Researcher: The target is a VapC45 PIN like domain-containing protein from Hyphomicrobiales, possibly just one domain of it: MKLLFDNNVSPKVARAIGQLLDEGDVSVPLREKFSQSTRDVEWITALGSEGGWAVISGDLRITKNKGERLAWLSTDLVGFFMEPALARLSPREQTARLLLKLPDIETQISLISGPALFSLPIGNNSRLKQI

The starting design is a 67-residue minibinder: MSFEERIDELIDRVPDEDEKEWLREFKDKFFGDGEGEDPMTEEEFDAVLDSPEFARALRALLKLARQ

Where does it sit?

Modeller: Across a mostly helical surface. Target Ala16, Leu20, Ala96, Leu99 and Leu100 form a nonpolar patch, bordered by Lys12, Arg15, Ser90, Arg92, Glu106 and Asn124. All structures and binding effects here are predicted, not measured. Each variant is compared with the template, the best design so far.

Researcher: Take Phe30→Gln/Asp46→Gln/Arg59→Ser. Binder Phe30 rests on target Arg92 and Ala96, Asp46 meets Lys12, and Arg59 hydrogen-bonds to the Gln19 backbone. Good or bad for predicted binding?

Modeller: Very bad. No reliable placement emerges. A ring and two charges disappear together, so the cause could lie with any of them.

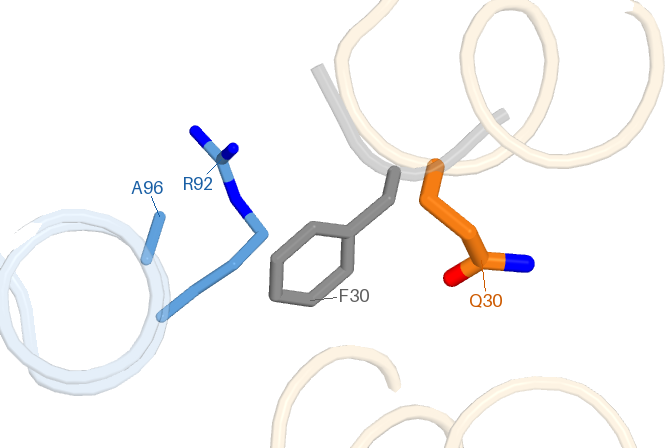
Phe30→Gln overlaid on the template's pose near target Arg92 and Ala96, with the old side chain gray, the new one orange and target residues blue. Here and below, any dashes link polar atoms that lie close in one sampled model; the text follows the consensus of the predictions, so the two can differ.

Researcher: In Met1→Leu/Phe45→Ala, Met1's backbone bonds to target Asn124, while Phe45, in helix 3, covers Pro91, Arg92 and Thr95. How does this fare in the predictions?

Modeller: Far worse, with the binding position uncertain. Leucine retains the backbone groups, so I suspect the gap left by Phe45's ring.

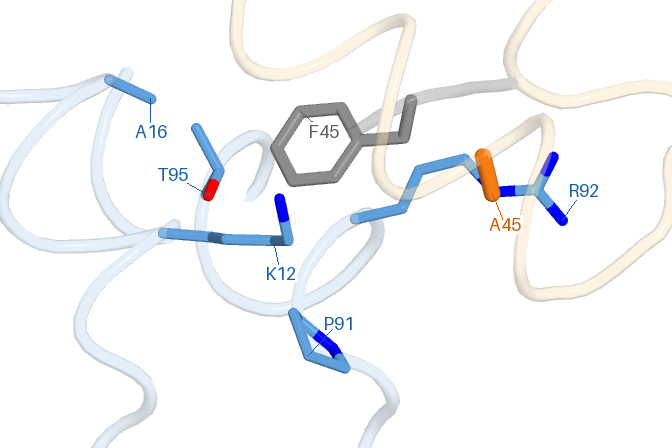
Phe45→Ala near target Pro91, Arg92 and Thr95.

Researcher: Consider Met1→Leu/Glu42→Leu. Besides Met1's link to target Asn124, this involves Glu42, which touches Pro91 and hydrogen-bonds to Ser90 and the Arg92 backbone. Is modelled binding tighter or looser?

Modeller: Much looser, with no dependable pose. Leucine's side chain cannot accept Glu42's hydrogen bonds, a plausible cause, though Met1→Leu is not cleared.

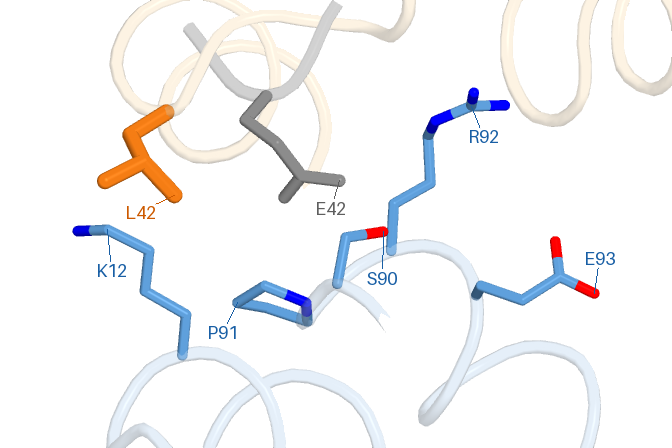
Glu42→Leu near target Ser90, Pro91 and Arg92.

Researcher: Phe45→Arg/Asp50→Glu changes the ring over target Pro91, Arg92 and Thr95, and the acid paired with Arg15. Is the forecast good or bad?

Modeller: Very bad, and the docking is unresolved. Asp50→Glu preserves charge, whereas Arg45 would bring a positive charge beside target Arg92, making it the likelier problem.

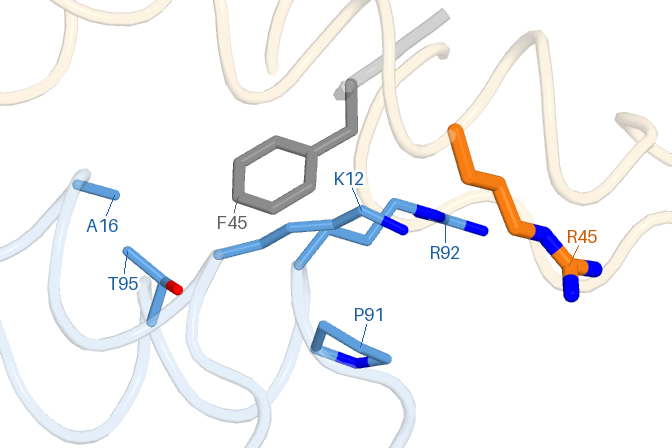
Phe45→Arg near target Pro91, Arg92 and Thr95.

Researcher: How is Phe30→Trp/Glu42→Arg expected to fare? Both old residues contact target Arg92, with Phe30 also reaching Ala96 and Glu42 reaching Ser90 and Pro91.

Modeller: Far worse, without a trustworthy arrangement. Arginine replaces a hydrogen-bond acceptor with a donor, and tryptophan may crowd the site.

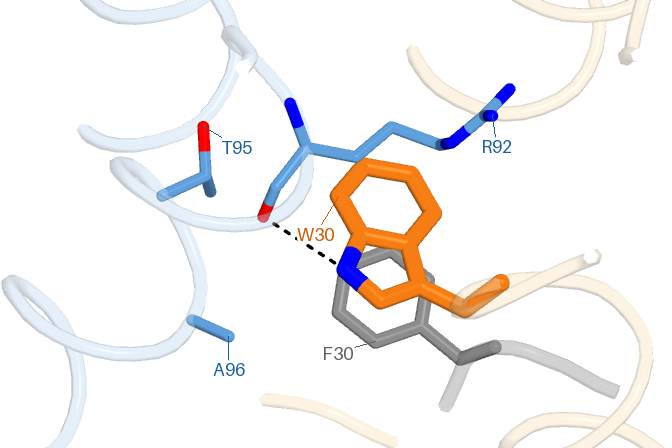
Phe30→Trp near target Arg92, Thr95 and Ala96.

Researcher: Glu42→Lys/Leu58→Ile/Arg66→Lys alters the acid at target Ser90 and Arg92, the leucine against Leu20 and Leu99, and the arginine meeting Pro103 and Glu106. Tighter or looser in the model?

Modeller: Much looser, with no clear binding mode. The helix 4 swaps are chemically mild, so my suspicion falls on reversing Glu42's charge.

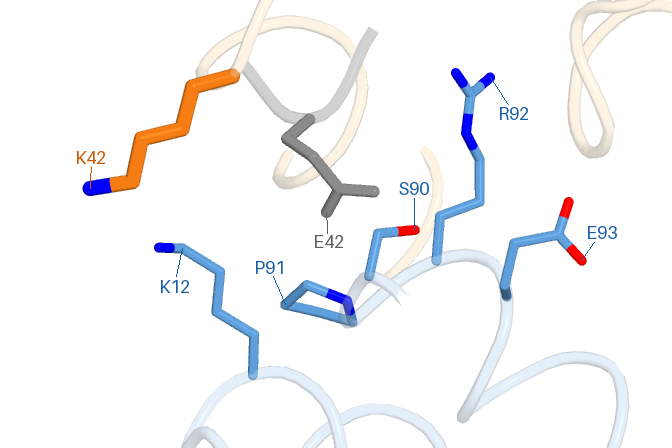
Glu42→Lys near target Ser90, Pro91 and Arg92.

Researcher: In Phe30→Leu/Leu49→Lys, Phe30 lies on target Arg92 and Ala96, and Leu49 on Lys12, Arg15 and Ala16. Good or bad, as computed?

Modeller: Very bad. The complex is poorly defined. Lys49 would face two positive target residues, and Leu30 offers less surface than a ring; either could contribute.

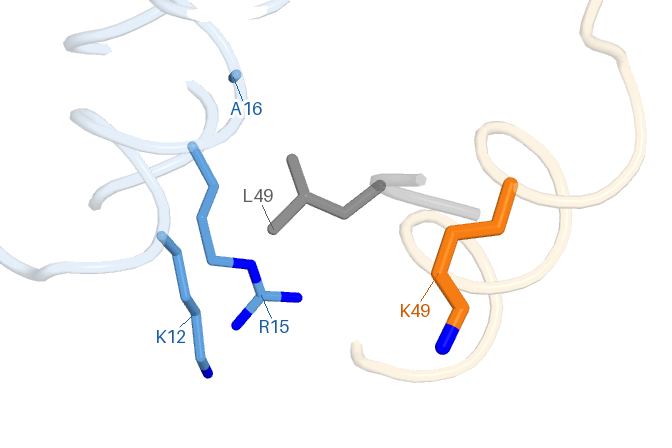
Leu49→Lys overlaid on the template's pose near target Lys12, Arg15 and Ala16.

Researcher: Take Phe3→Gln/Leu62→Tyr/Ala65→Leu. Phe3 contacts target Ala96, Arg97 and Leu100, Leu62 contacts Leu99, Leu102 and Pro103, and Ala65 has no lasting partner. How does its prediction compare?

Modeller: It fares better and becomes the template. Tyr62 keeps those contacts, adds target Leu20 and hydrogen-bonds to Glu106. Leu65 reaches Leu99 and Leu100. Gln3 bonds to the Leu100 backbone and meets Asn124 and Asn125, while binder Glu4 gains a bond to Asn124. Fuller nonpolar coverage with polar bonds at the rim probably explains the gain, though no swap is isolated.

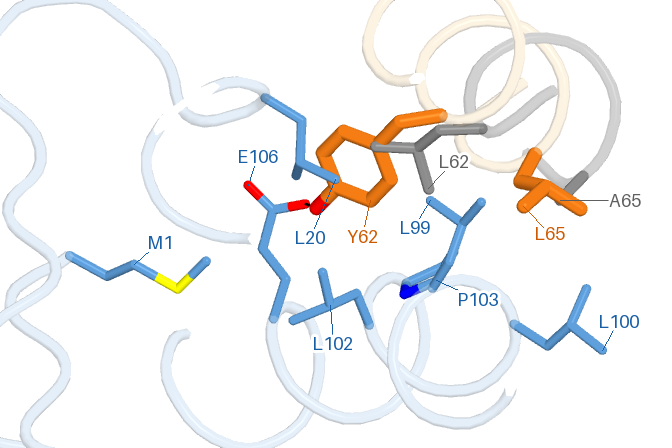
Leu62→Tyr and Ala65→Leu near target Leu20, Leu99, Leu100 and Glu106.

Researcher: Consider Phe30→Glu/Glu42→Asp/Tyr62→Phe. Phe30 now covers target Arg92, Thr95 and Ala96, Glu42 bonds to Ser90 and forms a salt bridge with Arg92, and Tyr62 links the patch to Glu106. Tighter or looser predicted binding?

Modeller: Much looser, with no credible placement. Glu30 puts charge on a nonpolar contact, Asp42 shortens the acid's reach, and Phe62 lacks the hydroxyl for target Glu106. Any could matter.

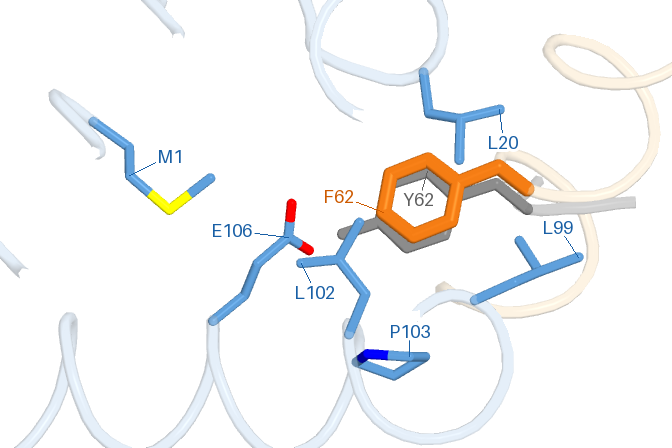
Tyr62→Phe near target Leu99, Pro103 and Glu106.

Researcher: In Gln3→Tyr/Pro39→Glu/Leu49→Asp, Gln3 bonds to target Leu100 and Asn125, loop residue Pro39 grazes Arg92, and Leu49 meets Lys12, Ala16 and Gln19. Good or bad for modelled binding?

Modeller: Very bad, despite new salt bridges from Glu39 to target Arg92 and Asp49 to Arg15. Tyr3 touches Leu100 and Asn124 but loses Gln3's hydrogen bonds, and Leu49's contacts vanish. Exposed charge pairs apparently cannot repay those losses.

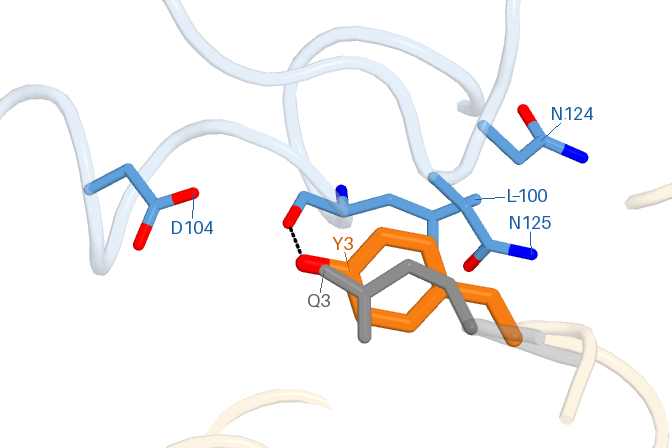
Gln3→Tyr near target Leu100, Asn124 and Asn125.

Researcher: How should Phe31→Met/Glu42→Phe fare? Phe31, in helix 2, sits against target Ala96, Leu99 and Leu100, and Glu42 holds Ser90 and Arg92.

Modeller: Far worse by prediction, and the pose is doubtful. Phenylalanine cannot reproduce Glu42's polar bonds, and flexible methionine may cover the patch less well than a ring.

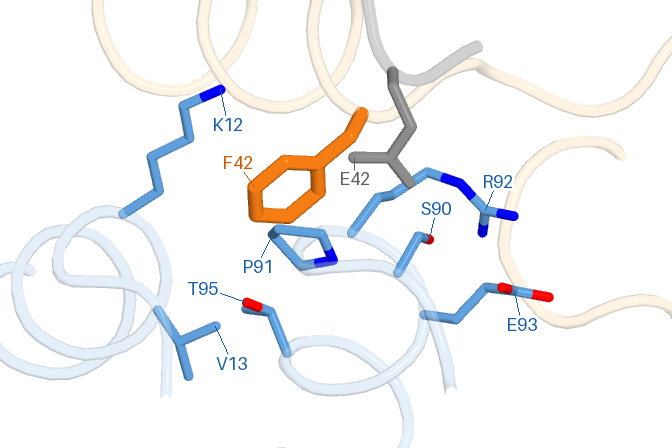
Glu42→Phe overlaid on the template's pose near target Ser90, Pro91 and Arg92.

Researcher: In Glu4→Arg/Leu61→Met, Glu4 hydrogen-bonds to target Asn124 and Leu61 touches Leu99. Is computed binding tighter or looser?

Modeller: Neither, really, so the template stays. Met61 still meets target Leu99, while Arg4 finds no regular partner. The Asn124 bond therefore looks dispensable.

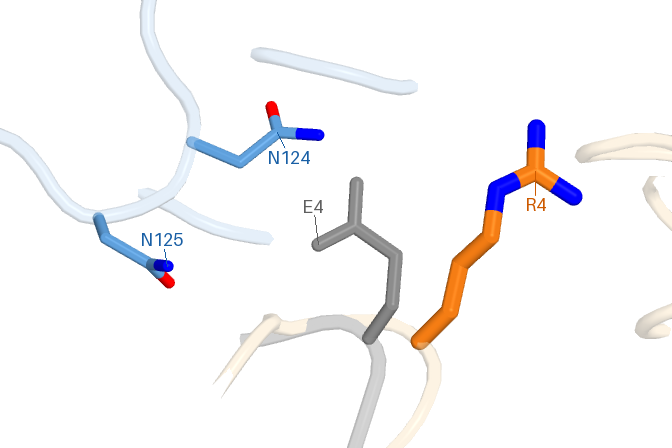
Glu4→Arg near target Asn124 and Asn125.

Researcher: With Ile7→Leu/Leu58→Phe, Ile7 only brushes target Leu100 in this template, and Leu58 contacts Ala16 and Leu20. Is the prediction good or bad?

Modeller: Good, and both swaps enter the template. Leu7 settles against target Leu100, and Phe58 retains Ala16 and Leu20 while reaching Thr95 and Leu99. A few peripheral contacts go, including binder Gln3's bond to Asn125. The pair probably fills the nonpolar interface more completely.

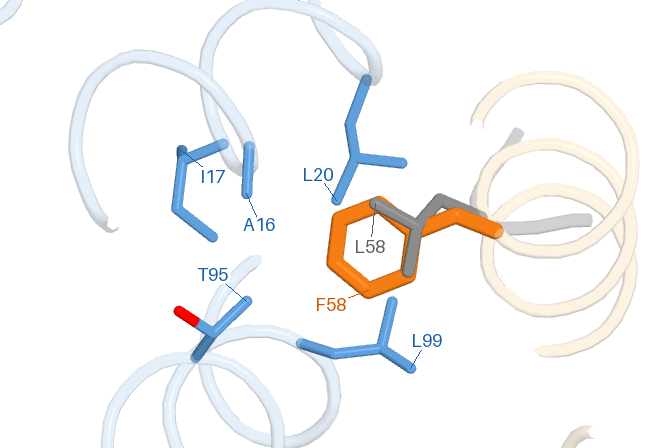
Leu58→Phe near target Ala16, Leu20, Thr95 and Leu99.

Researcher: In Phe30→Leu/Glu37→Pro, Phe30 spans target Arg92, Thr95 and Ala96, while loop residue Glu37 has no stable contact. How does it fare in the model?

Modeller: Far worse. Leu30 keeps target Arg92 and Ala96 but misses Thr95. Binder Phe31 also loses Leu99, and Phe45 loses Pro91. The ring may support neighbouring contacts, although Pro37, still without a partner, could distort the loop.

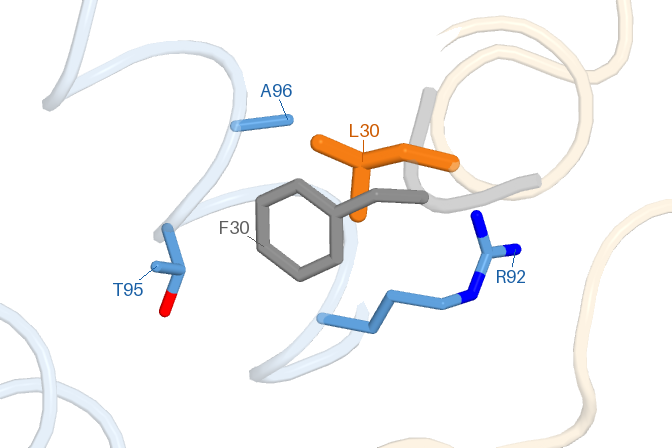
Phe30→Leu near target Arg92, Thr95 and Ala96.

Researcher: For Leu7→Arg/Phe54→Leu, Leu7 leans on target Leu100, and Phe54 skims Ala16 and Gln19. Tighter or looser expected binding?

Modeller: Much looser. Arg7 hardly reaches target Leu100, Leu54 makes no sustained contact, and binder Phe58 loses Thr95. Charge probably suits that patch poorly, and removing Phe54's ring may disturb the binder's own packing.

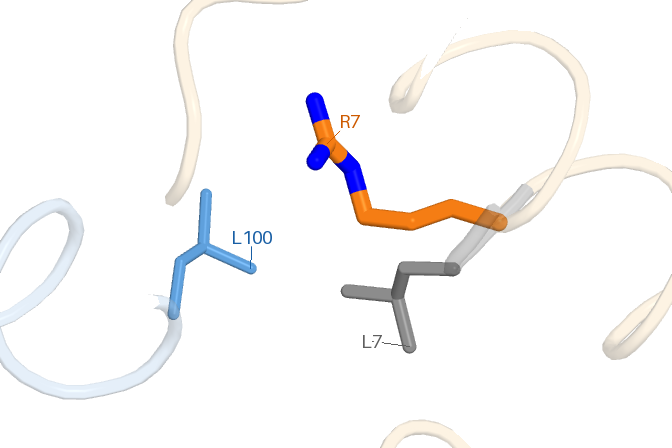
Leu7→Arg near target Leu100.

Researcher: In Lys29→Glu/Met40→Tyr, Lys29 has no consistent partner, while loop residue Met40 lies against target Arg92 and bonds to it through the backbone. Good or bad, as predicted?

Modeller: Bad. The binder shifts, and both Tyr40's hold on target Arg92 and Phe30's backbone bond are absent. Arg92 instead engages Glu29's backbone and binder Asp38, seemingly a poorer arrangement.

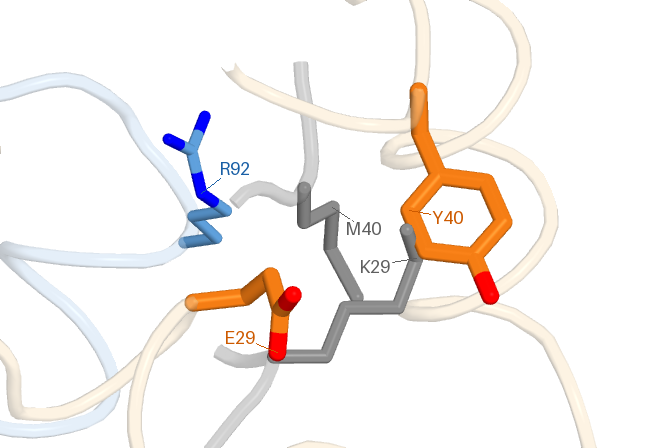
Lys29→Glu/Met40→Tyr near target Arg92, with the old binder overlaid on the new pose.

Researcher: How does Leu49→Ala/Phe54→Arg fare in the predictions? Leu49 contacts target Lys12, Arg15, Ala16 and Gln19, and Phe54 lightly meets the latter two.

Modeller: Far worse, with no convincing docking. Alanine gives up most of Leu49's surface, and Arg54 adds charge near an already positive part of the target. Either might be responsible.

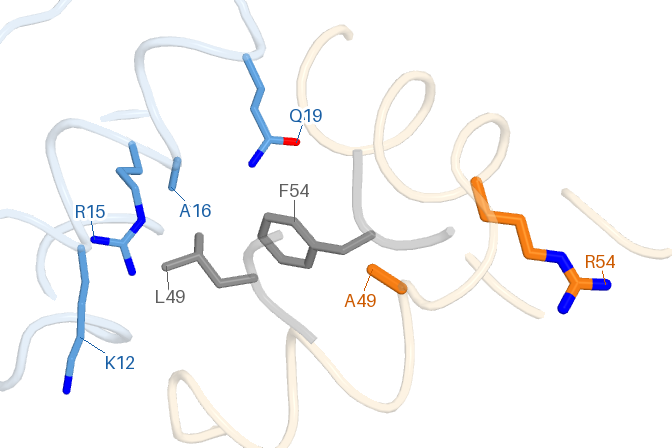
Leu49→Ala/Phe54→Arg overlaid on the template's pose near target Lys12, Arg15, Ala16 and Gln19.

Researcher: Gly32→Ala/Pro39→Ala changes two loop residues that just graze target Arg92. Tighter or looser, as modelled?

Modeller: About equal, so neither is kept. Ala32's backbone bonds to target Arg92, and Ala39 stays marginal. Binder Asp33 and Gly34 gain links to target Arg97 and Glu93, but these contacts bring no evident benefit.

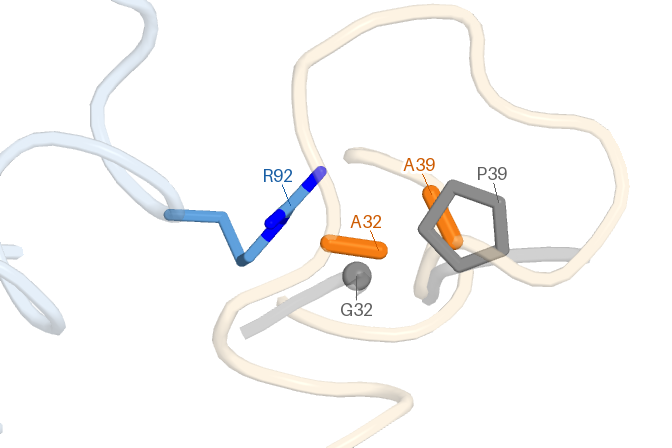
Gly32→Ala/Pro39→Ala near target Arg92.

Researcher: In Leu7→Met/Glu42→Asn, Leu7 contacts target Leu100, and Glu42 bonds to Ser90 and the Arg92 backbone. Good or bad for predicted binding?

Modeller: Bad. Met7 reaches both target Leu99 and Leu100, but Asn42 keeps only the Ser90 bond. The shorter, neutral side chain's loss of Arg92 is the likelier cause.

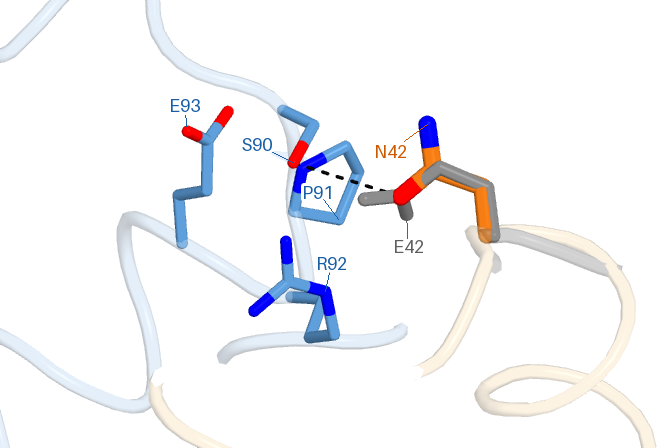
Glu42→Asn near target Ser90 and Arg92.

Researcher: Which design comes out best overall?

Modeller: The one carrying Phe3→Gln/Ile7→Leu/Leu58→Phe/Leu62→Tyr/Ala65→Leu, predicted to bind far better than the start, with a confidently modelled interface: MSQEERLDELIDRVPDEDEKEWLREFKDKFFGDGEGEDPMTEEEFDAVLDSPEFARAFRALYKLLRQ

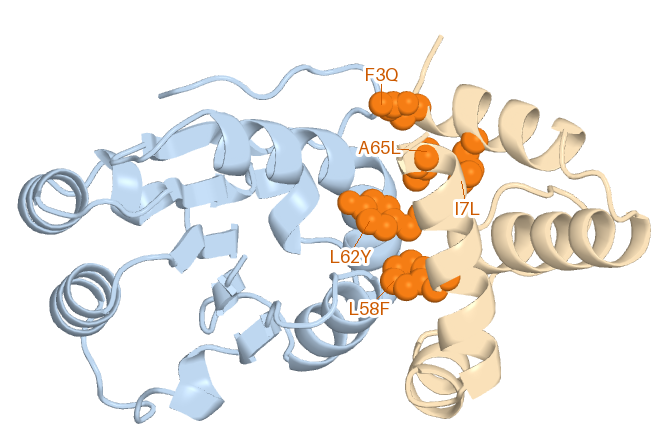
The whole final complex, with the target pale blue, the binder pale orange and side chains that differ from the start as orange spheres.

Researcher: What does this target want from a binder?

Modeller: The predictions favor broad nonpolar coverage from target Ala16 and Leu20 across to Leu99 and Leu100, supplied by binder Leu7, Phe31, Phe58, Leu61, Tyr62 and Leu65. At the rim, they favor side chains that also hydrogen-bond, such as Tyr62 with target Glu106 and Gln3.

Around target Arg92, they favor keeping the Phe30 and Phe45 rings, Met40, and Glu42, whose acid accepts bonds from Ser90 and the Arg92 backbone. Near target Lys12 and Arg15, they favor nonpolar Leu49 flanked by acidic Asp46 and Asp50.

Every variant replacing binder Phe30, Glu42, Phe45, Leu49 or Phe54 fares worse, although swaps always come in groups, so individual roles remain inferences. The predictions argue against shrinking those side chains, putting positive charge beside the target's basic residues, or trading nonpolar contact for exposed salt bridges.